# Fitting an antibody to the acidic face of a DNA-packaging protein

Aspartates and glutamates prefer water or a hydrogen-bonding partner, while leucines and valines prefer to be buried. This site on a Lactobacillus DNA-packaging protein mixes both kinds along a largely helical surface, so an antibody has to cover greasy side chains while accommodating the charges beside them.

Target sequence: MSIDDLKTKVDDVALRRAQDFFKLPPGVDESIVKMDILAARRKIMGEVGEDLDSFYDDNPIFQAAVLLDAYTHYNNRDKDSTAMIFEHPAYKNDINALKDDYRVMLELYGPDVGNDDG

Starting antibody Fv, heavy chain (VH) and light chain (VL): VH: EVKLVESGGGLVKPGGSLKLSCAASGFSINSGLTSWVRQTPEKRLEWVVSINPDGRTHYLDSVKGRFTVSRDNARNILYLQMTSLRSEDTAMYFCARRGLFKGPSPYESDVWGAGTSVTVSS VL: DVLMTQTPLSLPVSLGDQASISCRSSQTLQLSSGLSSLDWFLQKPGQSPKLLIYKVSNRFSGVPDRFSGSGSGTDFTLKISRVEAEDLGVYYCFQQILIPLTFGGGTKLEIK

Here is the predicted structure of the unmutated complex.
Amino acid sequence: MSIDDLKTKVDDVALRRAQDFFKLPPGVDESIVKMDILAARRKIMGEVGEDLDSFYDDNPIFQAAVLLDAYTHYNNRDKDSTAMIFEHPAYKNDINALKDDYRVMLELYGPDVGNDDG
Amino acid sequence: EVKLVESGGGLVKPGGSLKLSCAASGFSINSGLTSWVRQTPEKRLEWVVSINPDGRTHYLDSVKGRFTVSRDNARNILYLQMTSLRSEDTAMYFCARRGLFKGPSPYESDVWGAGTSVTVSS
Amino acid sequence: DVLMTQTPLSLPVSLGDQASISCRSSQTLQLSSGLSSLDWFLQKPGQSPKLLIYKVSNRFSGVPDRFSGSGSGTDFTLKISRVEAEDLGVYYCFQQILIPLTFGGGTKLEIK
């Protein structure tokens, strides 16, 4: 999936995975769960990087981080204090691991405004 | 059809120069990570240099300063300018390409040419 | 530099046998996420290397399911469940996590 697809589309697999993680029956709160998934993806990709479209494909650390962030928003949407989600150790470790991996891939593959040597 | 075709190899004396070409068909040379990889007479594979679409390069230390990678996007050709050639540069030189993370997975678009032979001998 | 050590150097087989090839790296190929990245290539006589397996266990397009890859960190294995004549050649492992990019020394799969 492209970065734009990840920002705008939640397929049935991603939705079902989130509903399972949230322990929701099929069909329950689908619109809200999709919104939370999209918000989590945008937040995480904005923090990690958006120059490598397929970097997030089949990435279990990204999937885990998305689930953690989306679940926090789903459970806490009516609460006044959401700052505690940024202190979750598993989420923080996942974000740092994604950043490290992203930098490795960006060094070899990543786009930069470079010269044409033609 | 997706294809890479190398040319420009030959016999050269130590200290000499050669310029290798790699013509790409079926995709833009600027659409992926393109590399030169060489195979020694002992069949050891050795990565030489890579260039990405924005022009960032990484060279094997033993060729740095002697080899220069470049490309002509209009003609869809990758080049390797080799100078100060040594006997240890004797190898079959392959051109190879992988896609980028922008778009399809880079691993699902791996393409190699058939190679061009370089012999550095007195 | 990452040294990639393959064993065995030569692997004689009969057609239909299972084959197993090992690749060991001198440094971890595990990314900070815990994912490992290692590729396998096959070079048939007179040909260029062709990708078989990427990111440890993913078969490249058109590669038969008798090929499977496994491993993590520094230890990786390529298995061929039933060797066919078209599988003969030299197998190389390859890493691109660390620059310079490095190949293993090769394993020749040949008829007994």

Numbering runs sequentially along each chain and follows no antibody convention. Every structure and outcome here comes from a computer prediction, with nothing measured at the bench.

At the start, the light chain's CDR-L1 loop lies against target A97, D100, D101 and M105. The heavy chain's CDR-H2 meets target E107 and the loop from G110 to D112, while other loops of both chains gather around target L108 and Y109. Each round makes one replacement in the template, meaning the best design so far.

## Round 1: light-chain S32N

Against the target, light-chain S32N makes for a better predicted binder. In CDR-L1, the serine hydrogen-bonds to target D100 through its side chain and to D101 through its backbone. Asparagine gives up D100, but packs against D101 and adds side-chain hydrogen bonds to it and to the backbone of A97. The longer amide seems to fit this polar spot better, even though some contacts elsewhere disappear, including the side-chain bond from light-chain S33 to target D101. S32N joins the template.

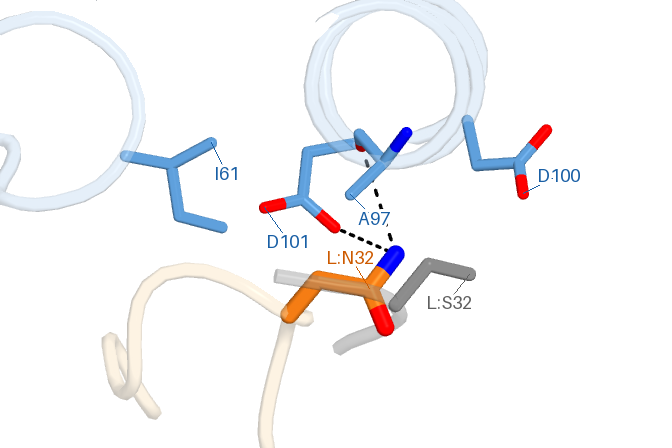
Light-chain S32N, with the old side chain in gray, the new one in orange, and target I61, A97, D100 and D101 in blue. Throughout, dashed lines are the polar contacts of just the one model drawn; the description keeps to bonds found in a majority of the models.

## Round 2: heavy-chain D54A

What heavy-chain D54A does to predicted binding is strengthen it. In the template, this CDR-H2 aspartate rests against target P111, and alanine does the same, so the contacts alone do not explain the gain. Plausibly it helps to remove a negative charge near target E107 and D112 while keeping a methyl group against the proline. The template now carries D54A too.

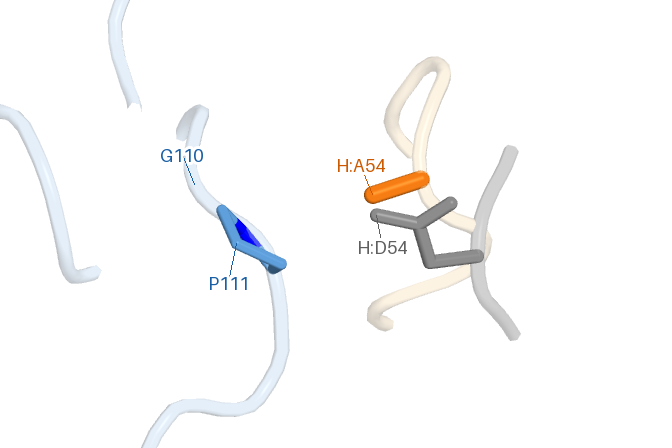
Heavy-chain D54A beside target G110 and P111.

## Round 3: light-chain N32F

Binding-wise, the light-chain N32F variant is predicted to be impaired. Phenylalanine lies against target A97, D100 and D101 and keeps the backbone hydrogen bond to D101, but its ring cannot reproduce the amide's hydrogen bonds. Covering carboxylates without offering them a donor is a likely cost. Farther away, heavy-chain F101 loses its bond to target S54, and light-chain I99 leaves target E107. Asparagine stays.

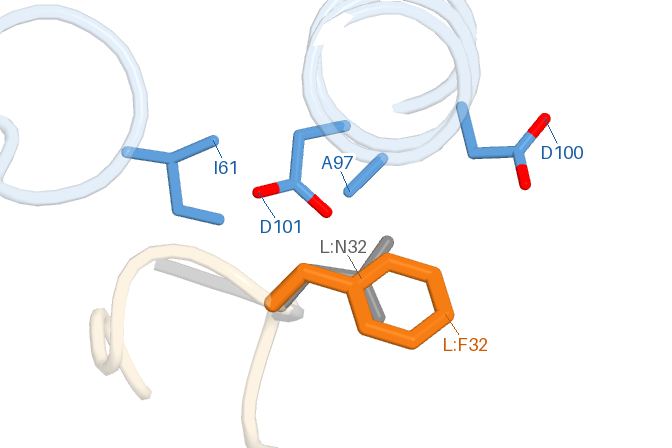
Light-chain N32F with target I61, A97, D100 and D101.

## Round 4: heavy-chain F101L

Heavy-chain F101L makes for an essentially unchanged binder in the model. The CDR-H3 phenylalanine touches target M105 and Y109, and its backbone hydrogen-bonds to target S54. Leucine retains only the Y109 contact. A hydrophobic side chain against that tyrosine may be enough, with no need for a ring. With nothing gained, the template keeps phenylalanine.

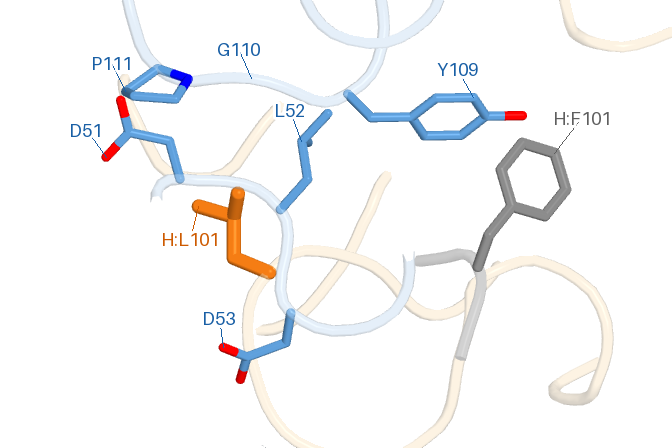
Heavy-chain F101L near target L52, D53 and Y109, with the old binder laid onto the new pose.

## Round 5: light-chain I97V

What light-chain I97V does to computed binding is leave it about as is. Isoleucine in CDR-L3 sits against target V104 and M105, whereas valine, one carbon shorter, only grazes V104. Several contacts elsewhere drop out, and heavy-chain F101 trades its backbone bond to target S54 for one to D53. The isoleucine's packing appears to contribute little, or the rearrangement offsets its loss. Valine is not adopted.

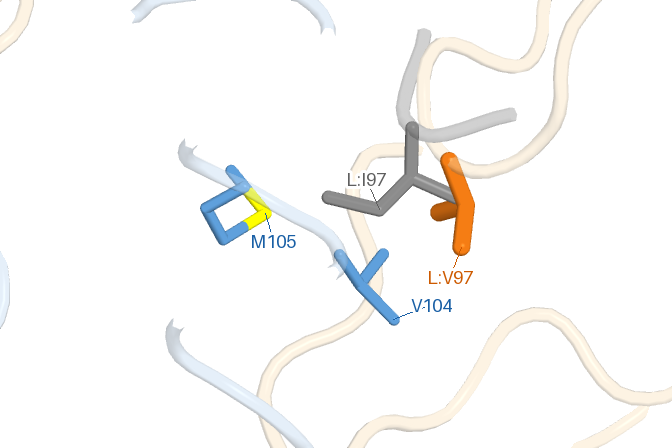
Light-chain I97V facing target V104 and M105.

## Round 6: heavy-chain R56I

Binding-wise, the heavy-chain R56I variant is predicted to be severely impaired. The CDR-H2 arginine forms a salt bridge with target E107, which isoleucine hardly reaches. The pose shifts: light-chain S33 finds target N59 and I61, while hydrogen bonds from heavy-chain N52 to target G110 and from light-chain N32 to target A97 break. A branched hydrocarbon looks ill suited to this charged edge of the site. Arginine remains.

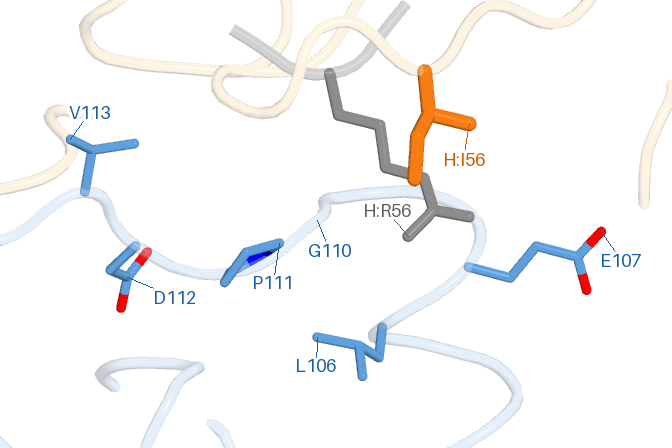
Heavy-chain R56I among target L106, E107, G110, P111 and D112.

## Round 7: heavy-chain R56V

Against the target, heavy-chain R56V makes for a much worse predicted binder. Valine also swaps the salt bridge for a glancing touch on target E107, and again the antibody moves. Heavy-chain N52 loses its bond to target G110, and light-chain I97 and I99 come away from target V104 and E107. Since a smaller side chain brings no relief, isoleucine's bulk is probably not the main problem. The template is unchanged.

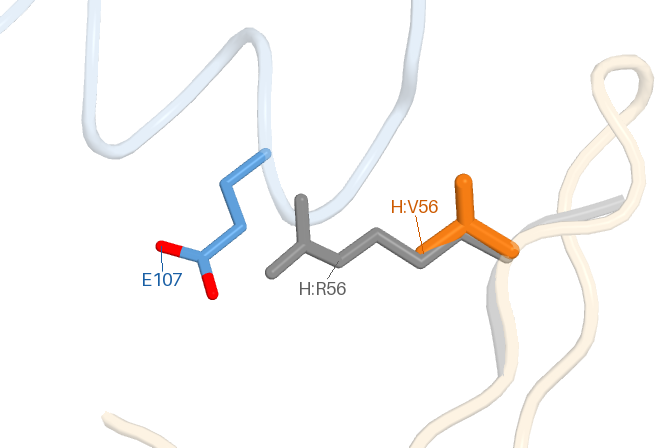
Heavy-chain R56V and target E107, with the old binder laid onto the new pose.

## Round 8: heavy-chain L33G

What heavy-chain L33G does to predicted binding is weaken it sharply. This CDR-H1 leucine nestles against target L108 and Y109. With glycine the model cannot place the antibody reliably, so there are no new contacts to interpret. Removing the side chain presumably strips cover from a hydrophobic patch, and glycine may loosen the loop as well. Leucine is retained.

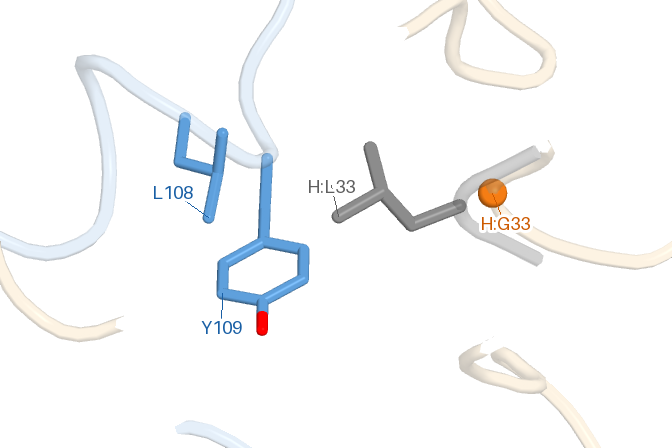
Heavy-chain L33G by target L108 and Y109, with the variant laid onto the earlier design's pose.

## Round 9: light-chain I99P

Binding-wise, the light-chain I99P variant is about unchanged in the prediction. Isoleucine and proline both lie against target E107 and L108. Proline's ring offers a similar nonpolar surface, and CDR-L3 apparently accepts the backbone constraint that comes with it. The template keeps isoleucine.

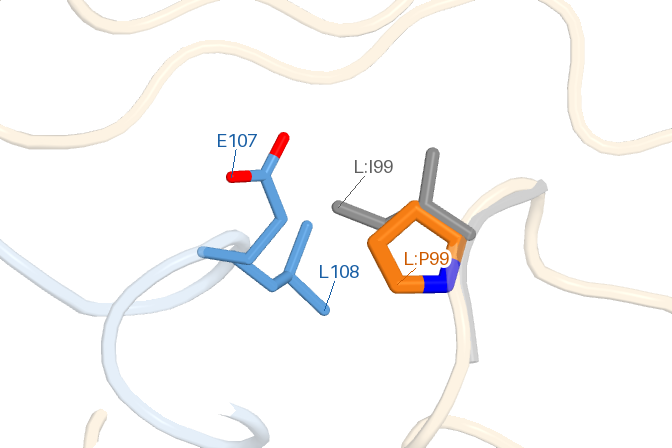
Light-chain I99P next to target E107 and L108.

## Round 10: light-chain N32H

Against the target, light-chain N32H makes for a comparable predicted binder. Histidine lacks asparagine's hydrogen bond to the backbone of target A97, but keeps both the side-chain and backbone bonds to D101, and touches A97, D100 and D101. Phenylalanine covers the same residues and fares worse, which suggests that a ring is acceptable here if it can hydrogen-bond to the aspartate. Asparagine holds its place.

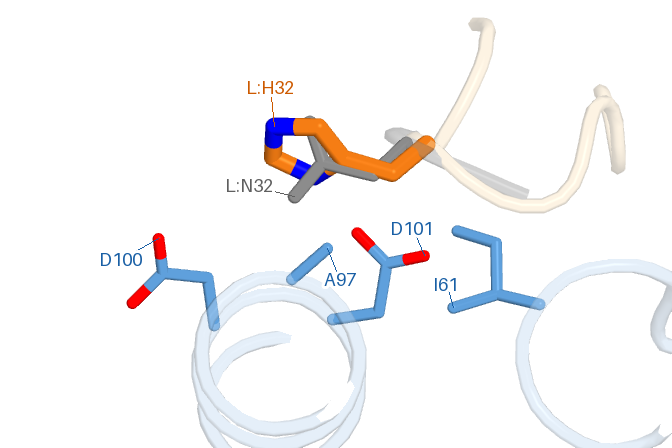
Light-chain N32H alongside target I61, A97, D100 and D101.

## Round 11: heavy-chain R56Q

What heavy-chain R56Q does to modelled binding is leave it much as it is. Glutamine makes no salt bridge and only brushes target L106, E107, G110 and P111. The bond from heavy-chain N52 to target G110 goes too, as it does with isoleucine and valine. Neither loss, then, is enough to explain those steep declines. More likely this position suits a long, flexible, polar side chain, charged or not. Arginine stays in the template.

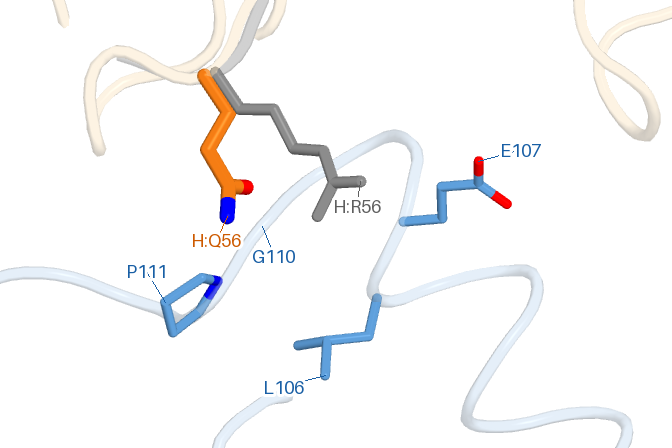
Heavy-chain R56Q near target L106, E107, G110 and P111, with the old binder laid onto the new pose.

## Round 12: heavy-chain L33A

Binding-wise, the heavy-chain L33A variant is predicted to be badly impaired. Alanine still touches target Y109 but loses leucine's contact with L108. The antibody settles differently, bringing heavy-chain P53 onto target G110 and P111 and breaking hydrogen bonds from heavy-chain H58 and F101. Alanine lacks glycine's unusual flexibility, so the two results together point to missing hydrophobic bulk against target L108. Leucine stays.

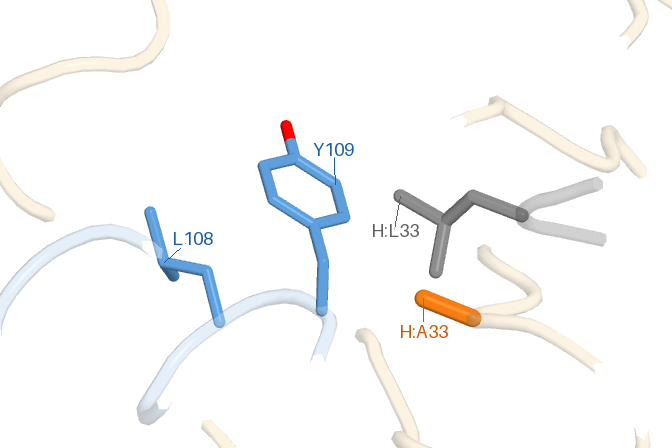
Heavy-chain L33A opposite target L108 and Y109.

## Round 13: light-chain S33R

Against the target, light-chain S33R makes for a far worse predicted binder. The template's serine hydrogen-bonds to target D101 through its backbone. Arginine might seem a natural partner for an acidic surface, yet the variant yields no trustworthy pose, leaving the cause uncertain. One possibility is that the long side chain has no room where CDR-L1 approaches the target so closely. Serine is kept.

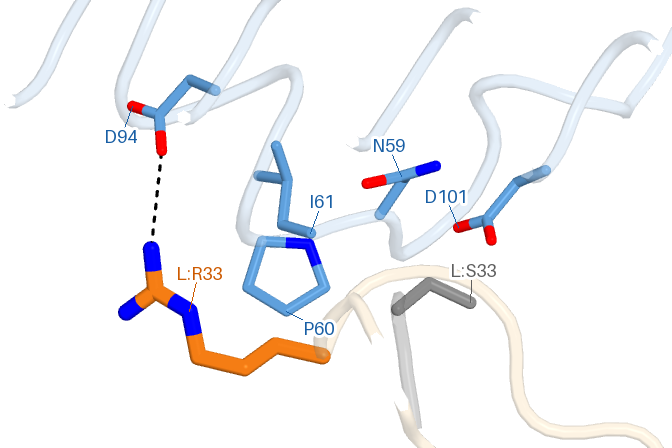
Light-chain S33R with target N59, P60, I61, D94 and D101.

## Round 14: light-chain I99N

What light-chain I99N does to predicted binding is leave it roughly as is. Asparagine only skims target E107 and L108, where isoleucine packs against both. The pose shifts, loosening several CDR-H2 contacts and giving heavy-chain F101 a backbone bond to target D53. With proline and asparagine both tolerated, this position seems to carry little of the load. The template does not change.

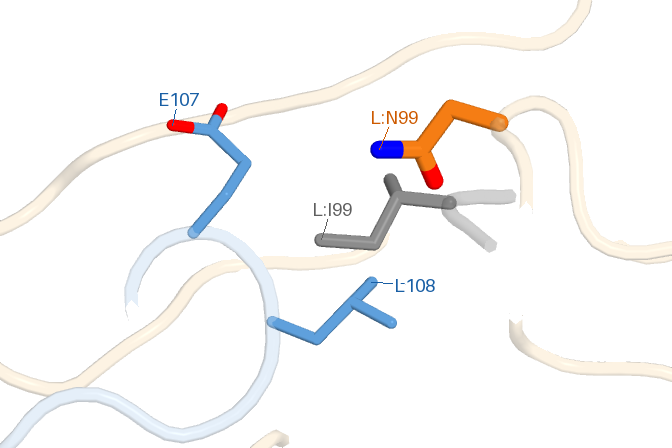
Light-chain I99N beside target E107 and L108.

## Round 15: light-chain I97L

Binding-wise, the light-chain I97L variant is predicted to be improved. Isoleucine contacts target V104 and M105, while leucine contacts only V104, so added contacts cannot be the explanation. Leucine has the same atoms but branches farther from the backbone, which may ease the fit against V104 or the shape of CDR-L3. That would agree with the lack of gain from valine, which branches as isoleucine does. I97L enters the template.

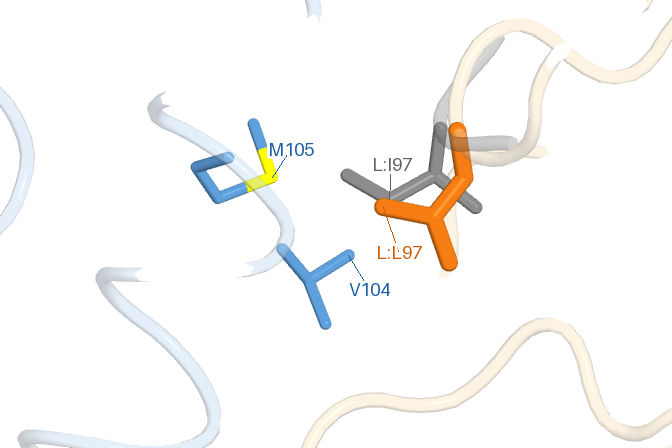
Light-chain I97L with target V104 and M105.

## Round 16: heavy-chain K102H

Against the target, heavy-chain K102H makes for much the same predicted binder. The CDR-H3 lysine only grazes target L52 and D53, and histidine makes equally faint contact with Y109. Neither engages firmly, which probably explains why giving up a full positive charge matters so little. Lysine remains.

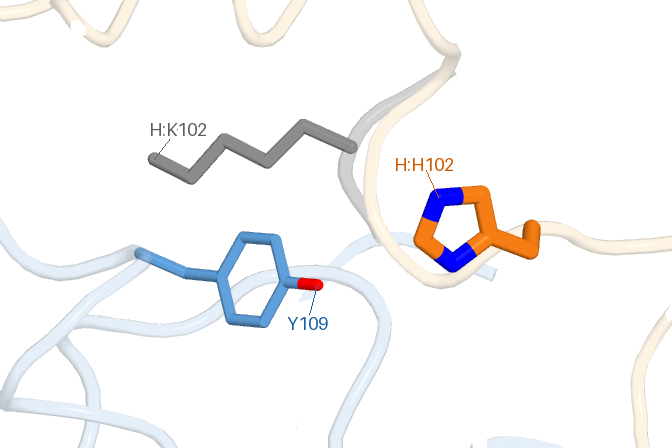
Heavy-chain K102H and target Y109, with the old binder laid onto the new pose.

## Round 17: light-chain N32S

What light-chain N32S does to predicted binding is weaken it greatly. Restored in the current template, the original serine touches target A97 and hydrogen-bonds to D101 through both backbone and side chain. It lacks asparagine's packing against D101 and its bond to the A97 backbone. Histidine manages without the latter, so the likelier requirement is a side chain that both lies against D101 and hydrogen-bonds to it. Asparagine is retained.

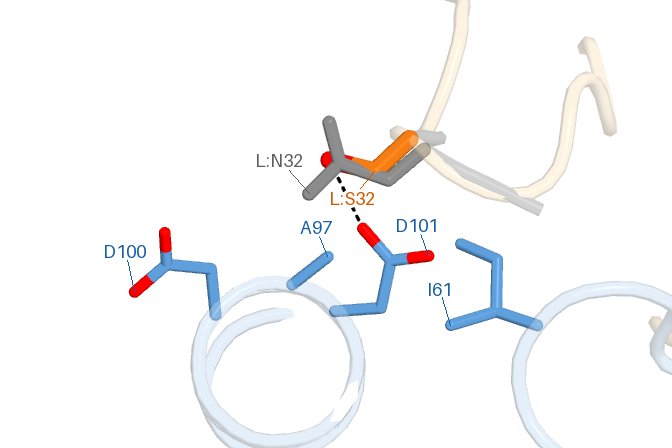
Light-chain N32S near target I61, A97, D100 and D101.

## The final design

The best design overall is the template from round 15, combining heavy-chain D54A with light-chain S32N and I97L. It is predicted to bind far better than the starting antibody, and its interface is modelled with confidence.

Final sequences: VH: EVKLVESGGGLVKPGGSLKLSCAASGFSINSGLTSWVRQTPEKRLEWVVSINPAGRTHYLDSVKGRFTVSRDNARNILYLQMTSLRSEDTAMYFCARRGLFKGPSPYESDVWGAGTSVTVSS VL: DVLMTQTPLSLPVSLGDQASISCRSSQTLQLNSGLSSLDWFLQKPGQSPKLLIYKVSNRFSGVPDRFSGSGSGTDFTLKISRVEAEDLGVYYCFQQLLIPLTFGGGTKLEIK

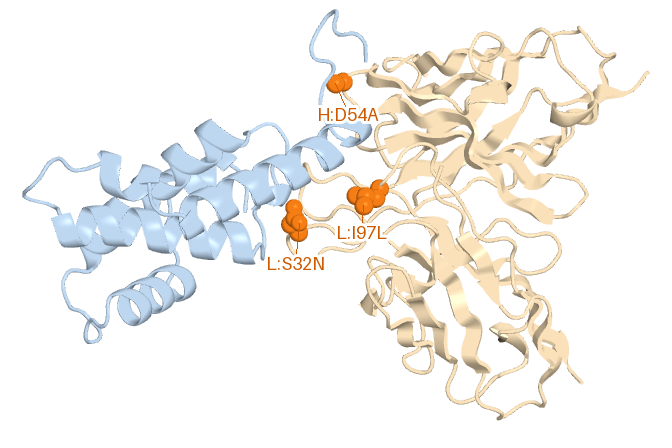
The whole final complex, with the target in pale blue, the binder in pale orange, and side chains that differ from the start as orange spheres.

## What this target wants from a binder

The predictions favor hydrophobic cover at target L108 and polar partners for the acids on either side. Heavy-chain 33 needs the bulk of leucine against that patch. Light-chain 32 does best with asparagine or histidine, which both pack against target D101 and hydrogen-bond to it. Heavy-chain 56, facing target E107, suits a long polar side chain, either arginine or glutamine.

Two further preferences refine the predicted fit: alanine over aspartate at heavy-chain 54 beside target P111, and leucine over isoleucine at light-chain 97 against target V104. Light-chain 99 and heavy-chain 101 and 102 tolerate the replacements tried.

The models disfavor shrinking heavy-chain 33, putting isoleucine or valine at heavy-chain 56, and using serine or phenylalanine at light-chain 32. They also favor keeping serine over arginine at light-chain 33: even on this acidic surface, adding positive charge is no guarantee of a better fit.